# Mutating a minibinder against a DUF1737 protein

The target is the DUF1737 domain-containing protein from Planctomycetaceae bacterium.

Target sequence: MAETPKRVHRKVILPRYTPLVGTTPFTSSPLDVRAFAQVLLTGWKGAGIGATPADLEFVVQQSPDLEVWLDGTPFSPASANAEVTRTESLSYAWMRLKATVSGADPAITAWMTGEFVLRDDGDGAGAPPPAGAP

Starting binder sequence: DDDDDDDDDDEEEEEYFRKNNKKAFPALFPALFKIIKRQLRAAKKTGSPDEIKEAKKEIKKQVTEFFESIRDYLAEEAEEYMKQVIEVIDDDQ

Co-folded model of the target and the binder:
């Protein structure tokens, strides 16, 4: 009979059926991730409009202060109507998704969810303290 | 109960984005028509008549698959929007 907090929190980062049109990068609203050590992301892309290849690139961006954003390694599903997973270490107070569609006049649909893993009390060894944390 | 709270947050955010995307979809369709017309122009620059026909078939297939991916969200609206885009392709000279 244990009353332990849940260690994994699921969040929607990009809702299902999100249309992305053109090549202007989309950025999601920032999430406060100070409580979390890592996230397991599941991203999906649908069939694209555009000559091969209308393609979709995901980048997790992290920030200590909502002003300076640092790019992670890009990733993408290998084919249309497919998922990709990625584990991202969370080293800063904030994260957001940057999604970029490439191609000649492209459009595509996408979604992404994340399973956020709570930080153990000692996990700060590889992460800076969040700015302004009480 | 905590796992249920996470699932409830997930569903609530999807519903919020679904509502906001529905309001944005009329603005989406001018952008879609624009990119479709540019793709048709690009195919006509380089293609023989047979190659242009094949490009139009491929673009229509891609449009169909694109709208299928949002059909559950938009239902009847997705069908109507898809028909309008297909008409642009079919009416292209």
């Amino acid at each position: 009979m244990a009353e332990t907090p849940k260690r994994v929190h699921r969040k929607v980062i990009l809702p299902r059926y999100t249309p992305l049109v053109g090549t202007t990068p989309f950025t999601s609203s920032p999430l406060d991730v100070r409580a979390f050590a890592q996230v397991l992301l599941t991203g999906w892309k649908g069939a694209g409009i555009g000559a091969t290849p209308a393609d979709l690139e995901f980048v997790v961006q992290q920030s200590p202060d909502l002003e300076v954003w640092l790019d992670g390694t890009p990733f993408s599903p290998a084919s249309a109507n497919a998922e990709v997973t990625r584990t991202e270490s969370l080293s800063y107070a904030w994260m957001r998704l940057k999604a970029t569609v490439s191609g000649a006049d492209p459009a595509i649909t996408a979604w992404m969810t994340g399973e956020f893993v709570l930080r153990d009390d000692g996990d700060g060894a590889g992460a800076p303290p969040p700015a302004g944390a009480p | 109960d905590d796992d249920d709270d996470d699932d409830d947050d997930d569903e609530e955010e999807e519903e919020y984005f679904r509502k906001n995307n529905k309001k944005a979809f009329p603005a989406l369709f001018p952008a879609l028509f624009k990119i479709i017309k540019r793709q048709l122009r690009a195919a006509k620059k380089t293609g023989s008549p047979d190659e242009i026909k094949e490009a139009k078939k491929e673009i229509k297939k891609q449009v169909t698959e694109f709208f299928e991916s949002i059909r559950d969200y938009l239902a009847e609206e997705a069908e109507e929007y898809m028909k309008q885009v297909i008409e642009v392709i079919d009416d292209d000279q």

All structures here are computer models, and the binding outcomes drawn from them are predictions, not measurements.

## Q62H

What does histidine do at binder position 62, in helix 2?

Prediction: The mutant is expected to be a weaker binder than the starting design, which remains the current lead. Q62 rests against target I49 and hydrogen-bonds to the G50 backbone. The mutant cannot be placed reliably, perhaps because a rigid ring cannot reproduce that bond.

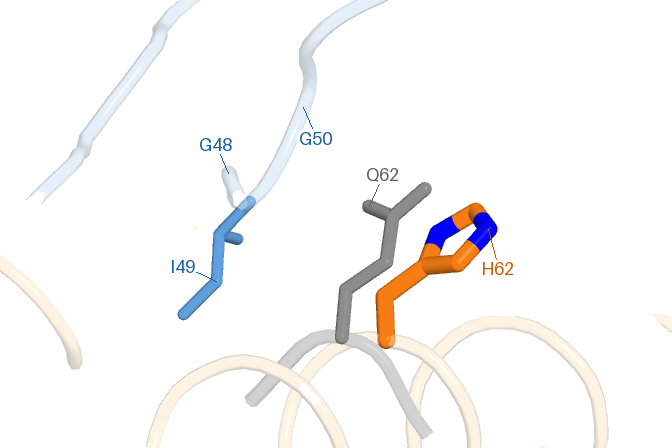
Q62H near target G48, I49 and G50, with the old side chain gray, the new one orange and target residues blue. Here and below, any dashes link polar atoms that lie close in one sampled model; the text goes by what most predictions agree on, which may be fewer bonds.

## E65I and I70Y

How does helix 2 respond to E65I with I70Y?

Prediction: A weaker binder is expected, so neither is kept. Binder E65 only grazes target A47, while I70 lies against target Y17. Tyrosine might crowd that contact, but the modeled complex is uncertain and either mutation could be responsible.

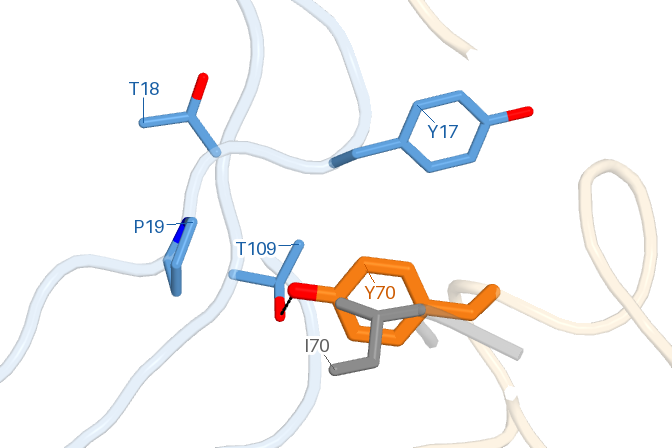
I70Y beside target Y17, T18, P19 and T109.

## E65I

What about E65I alone?

Prediction: This too is expected to be a weaker binder and is dropped. Its placement is again uncertain, even without I70Y. The marginal contact between E65 and target A47 does not explain the loss.

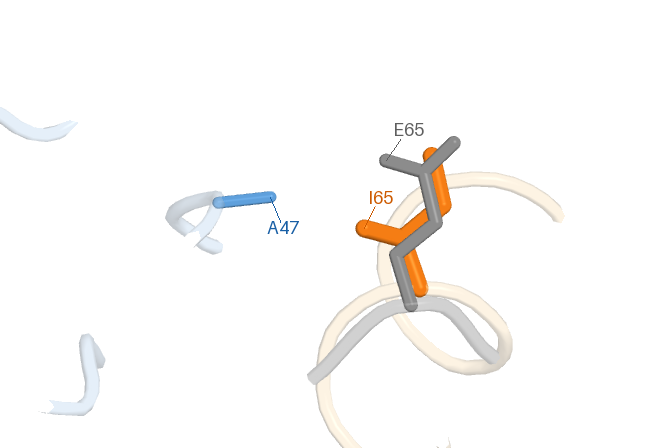
E65I next to target A47.

## A31P and Q39A

What follows from A31P and Q39A in helix 1?

Prediction: The pair is expected to make a weaker binder and is discarded. Binder A31 brushes target V21, and Q39 hydrogen-bonds to the backbone of target D105. No dependable complex emerges. Proline may distort the helix and alanine shortens a contacting side chain, but their effects cannot be separated.

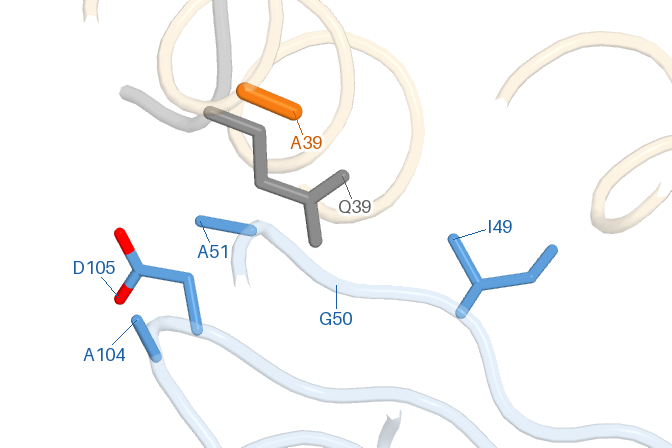
Q39A near target G50, A51 and D105.

## R38K

Does exchanging arginine for lysine at binder position 38 matter?

Prediction: Binding is expected to be about the same, and R38 stays. Both side chains reach from helix 1 to touch target D105 and form a salt bridge, suggesting that either positive group serves.

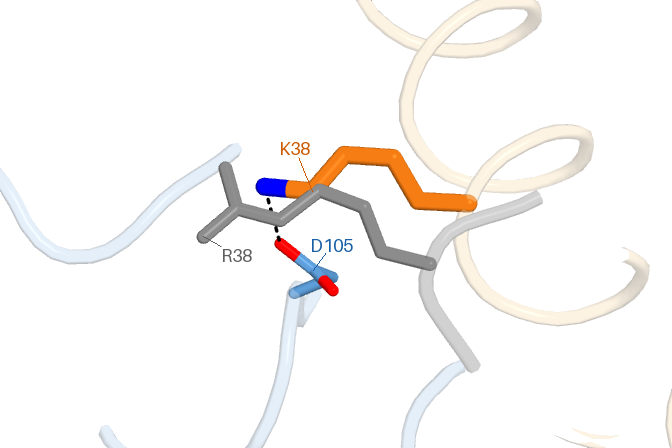
R38K facing target D105.

## D6F and S69P

How do D6F, in the N-terminal loop, and S69P, in helix 2, fare together?

Prediction: This mutant is expected to be a stronger binder and becomes the current lead. Binder S69 touches and hydrogen-bonds to target T109, whereas P69 sits against target Y17 and W44. Proline's ring often pairs well with aromatic faces, which may help here. Neither D6 nor F6 holds a consistent target contact, though a contribution from D6F cannot be excluded.

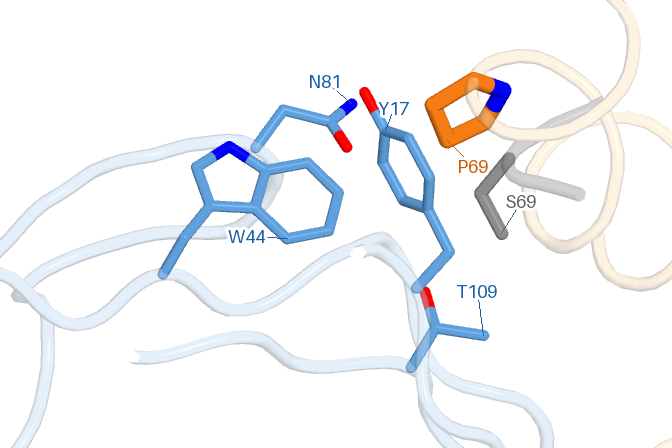
S69P among target Y17, W44, N81 and T109.

## Y16F

What happens when binder Y16, in helix 1, loses its hydroxyl?

Prediction: A comparable binder is expected, so the lead keeps Y16. Tyrosine lies against target V12 and P15, while phenylalanine finds no lasting partner. The contacts do not explain why this costs so little.

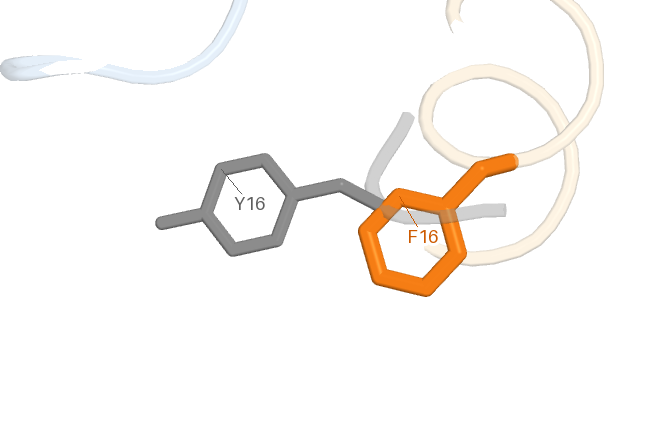
Y16F, with the old binder overlaid on the new pose.

## E13D and F66S

What is the effect of E13D in helix 1 with F66S in helix 2?

Prediction: The result is expected to be a far weaker binder and is set aside. Binder E13 forms salt bridges with target R10 and R16 and touches V12. Binder F66 nestles among target I49, A107, I108 and T109. The mutant has no trustworthy placement. Serine probably leaves that largely nonpolar patch uncovered, and the shorter aspartate may also miss its partners.

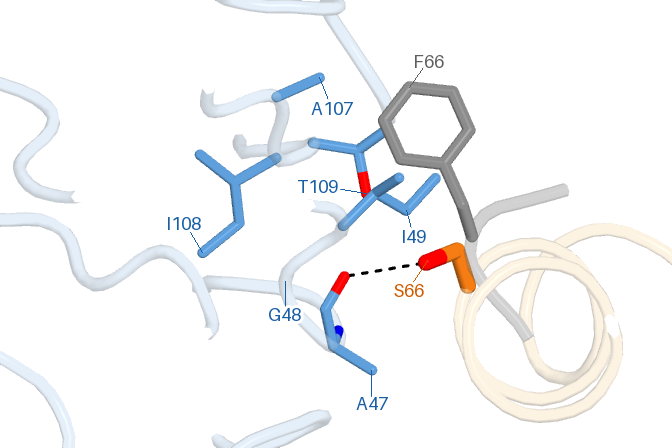
F66S among target I49, A107, I108 and T109.

## F25M and P69M

How does the binder fare with methionine at both 25 and 69?

Prediction: It is expected to be a weaker binder, leaving the lead unchanged. In helix 1, F25 skims target Y17, while M25 makes no persistent contact. M69 retains target Y17 and W44 and adds G46 and T109, so more contacts need not mean a better design. Methionine's flexibility may be a cost at either position.

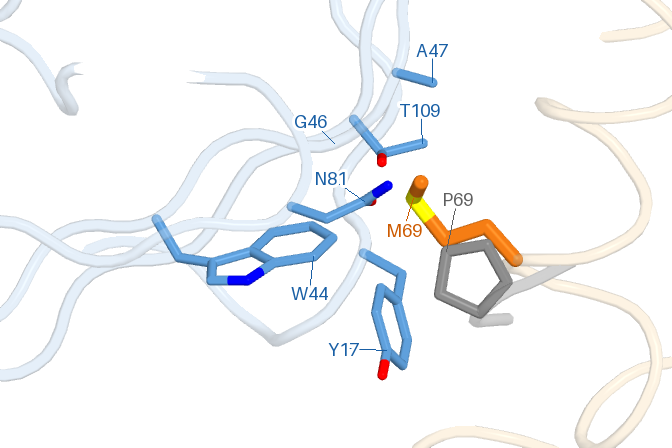
P69M near target Y17, W44, G46 and T109.

## Q62L

What does leucine do in place of binder Q62?

Prediction: A far weaker binder is expected, and Q62 stays. The mutant's position on the target is unresolved. Leucine could in principle cover target I49, but its side chain cannot hydrogen-bond to the G50 backbone, which suggests that the glutamine amide matters.

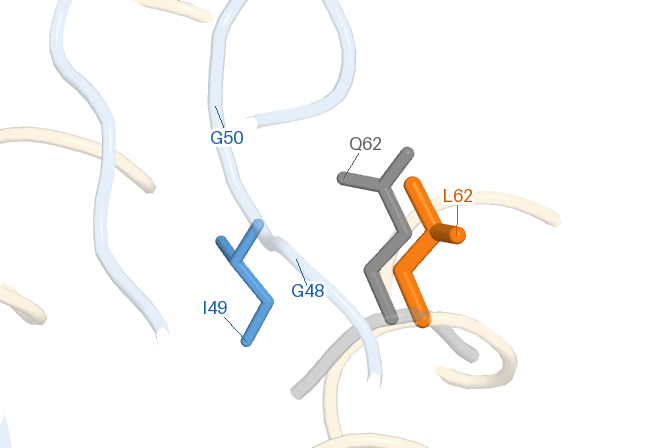
Q62L beside target G48, I49 and G50.

## L28Y and I36T

How do L28Y and I36T in helix 1 affect binding?

Prediction: The mutant is expected to bind about as well as the current lead and is not adopted. Either residue at 28 leans on target P19, and either at 36 scarcely reaches target I49. Elsewhere, a salt bridge forms between binder D7 and target K6 while one between binder E13 and target R10 disappears, possibly an even trade.

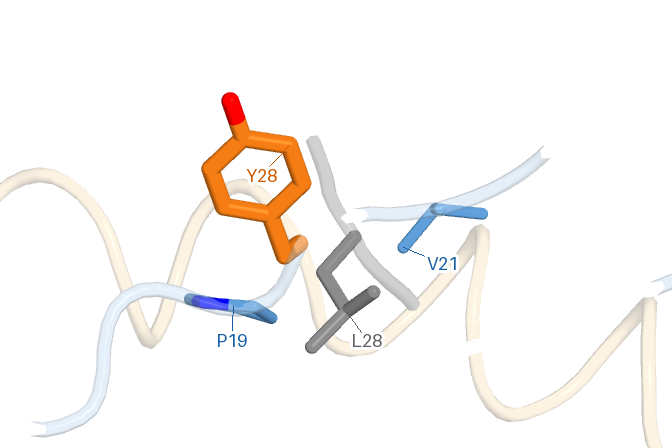
L28Y near target P19 and V21.

## D5G

What if D5, in the binder's N-terminal loop, becomes glycine?

Prediction: A stronger binder is expected, making this the current lead. D5 has no stable partner, but the G5 backbone hydrogen-bonds to target K11. Neighboring binder F6 now settles against target H9, K11 and F36, although binder F17 leaves target P15. Glycine's backbone freedom plausibly lets the loop fit along the target strand.

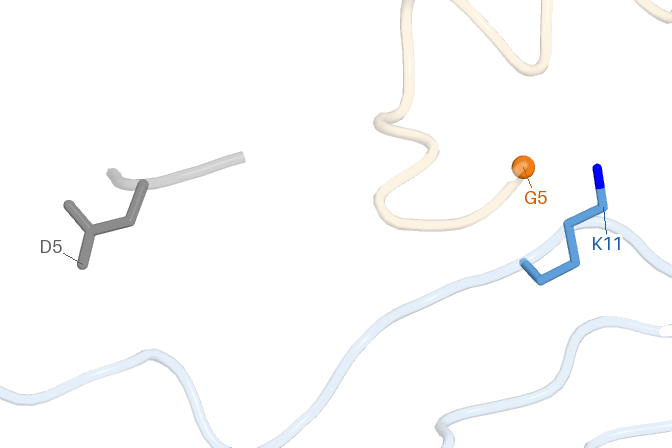
D5G near target K11, with the old binder overlaid on the new pose.

## Y73F

Does the hydroxyl of binder Y73, in helix 2, matter?

Prediction: Y73F is expected to be a similar binder, and Y73 is retained. Both rings lie against target Y17, so the ring appears sufficient. New contacts from binder I35 to target P106 and A107 bring no evident benefit.

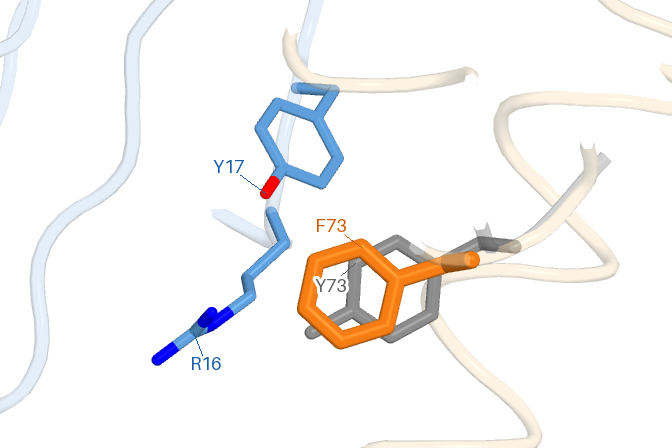
Y73F beside target R16 and Y17.

## I35A and Q62L

How does Q62L behave in the current lead when joined by I35A in helix 1?

Prediction: The combination is expected to be a far weaker binder and is rejected. Binder I35 contacts target V21 and D105, whereas alanine hardly reaches D105. L62 keeps target I49 but loses the G50 hydrogen bond, consistent with the earlier Q62L result, though I35A may contribute. Binder D8 also releases target R10, K11 and V12. New contacts from binder D7 to target R10 and binder L32 to target I49 apparently do not compensate.

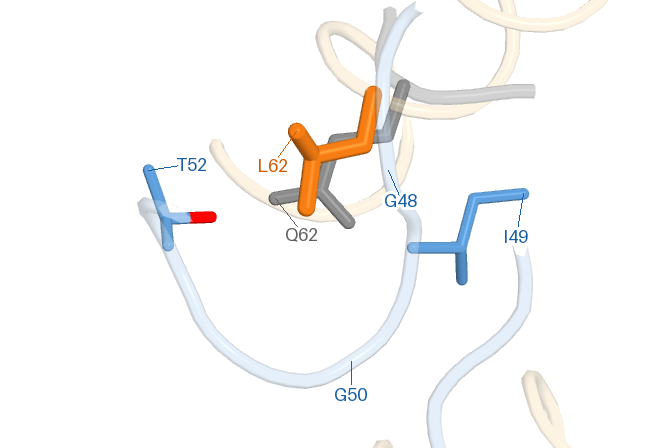
Q62L near target G48, I49, G50 and T52.

## N21W and Q39M

What comes of placing N21W and Q39M in helix 1?

Prediction: Together they are expected to give a stronger binder, which becomes the current lead. Binder N21 only brushes target R16, Y17 and P19, while W21 rests on P19 and hydrogen-bonds to the Y17 backbone. M39 gives up glutamine's bond to the target D105 backbone, keeps G50 and adds A51. Binder L28 and I35 lose contact with target V21. Better nonpolar coverage may outweigh these losses, but neither mutation can be credited alone.

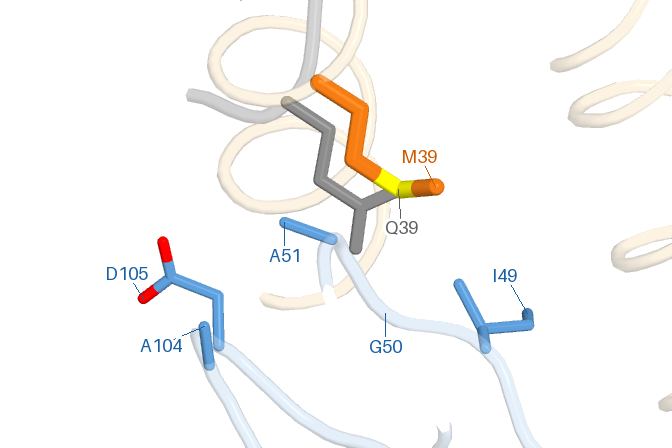
Q39M beside target G50, A51 and D105.

## F17D and I35L

What do F17D and I35L, both in helix 1, change?

Prediction: This mutant is expected to be a weaker binder, so the lead stands. Binder F17 lies against target R16 and Y17; D17 instead touches P15 and R16 and hydrogen-bonds to the R16 backbone. L35 keeps target D105 and adds I49 and P106. Binder A31 and Y73 also gain contacts, but D8 loses its packing against target V12 and E13 its salt bridge to target R16. Those losses and the missing aromatic ring may outweigh the gains, though I35L could share responsibility.

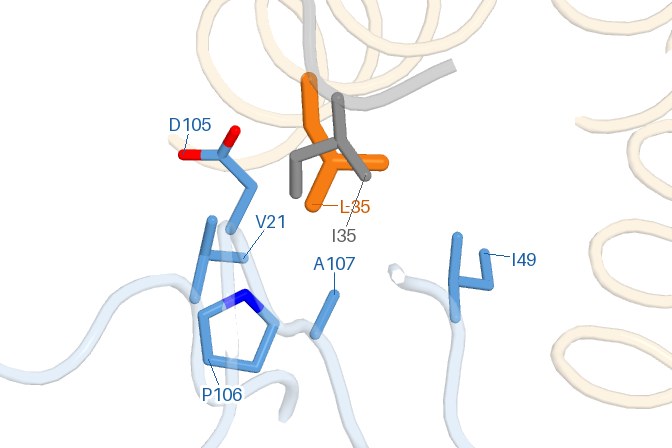
I35L among target V21, I49, D105, P106 and A107.

## The design with D5G, D6F, N21W, Q39M and S69P

The best design overall carries these five mutations. Its interface is modeled with confidence, and it is expected to be a far stronger binder than the starting design.

Final sequence: DDDDGFDDDDEEEEEYFRKNWKKAFPALFPALFKIIKRMLRAAKKTGSPDEIKEAKKEIKKQVTEFFEPIRDYLAEEAEEYMKQVIEVIDDDQ

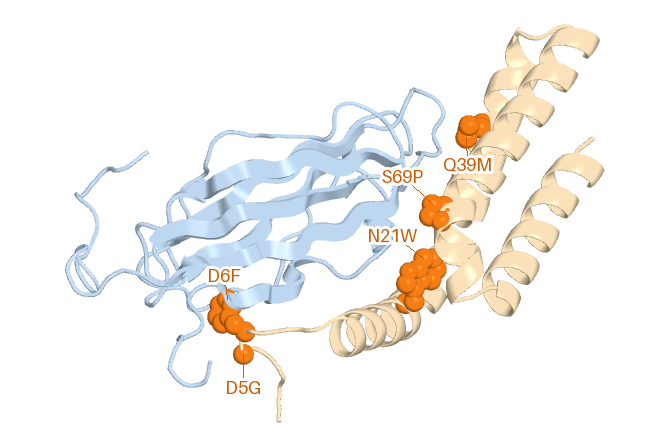
The final complex, with the target pale blue, the binder pale orange and side chains that differ from the start as orange spheres.

## What this target wants

In helix 2, the predictions favor glutamine at 62 to bond with the target G50 backbone, and phenylalanine at 66 to cover target I49, A107, I108 and T109. Around target Y17 they favor proline at 69, which also meets target W44, isoleucine at 70 and an aromatic ring at 73.

In helix 1, they favor glutamate at 13 for target R10 and R16, phenylalanine at 17, and a positive charge at 38 for target D105. Tryptophan at 21, over target P19, and methionine at 39, by target G50 and A51, are favored as a pair.

In the N-terminal loop, glycine at 5 appears to let binder F6 reach target H9, K11 and F36, while acidic D7 and D8 pair with target K6 and K11.

The predictions disfavor histidine or leucine at 62 and isoleucine at 65. Shrinking binder F66 or I35, placing proline at 31 and making 17 acidic also look risky, although each appears only alongside another mutation.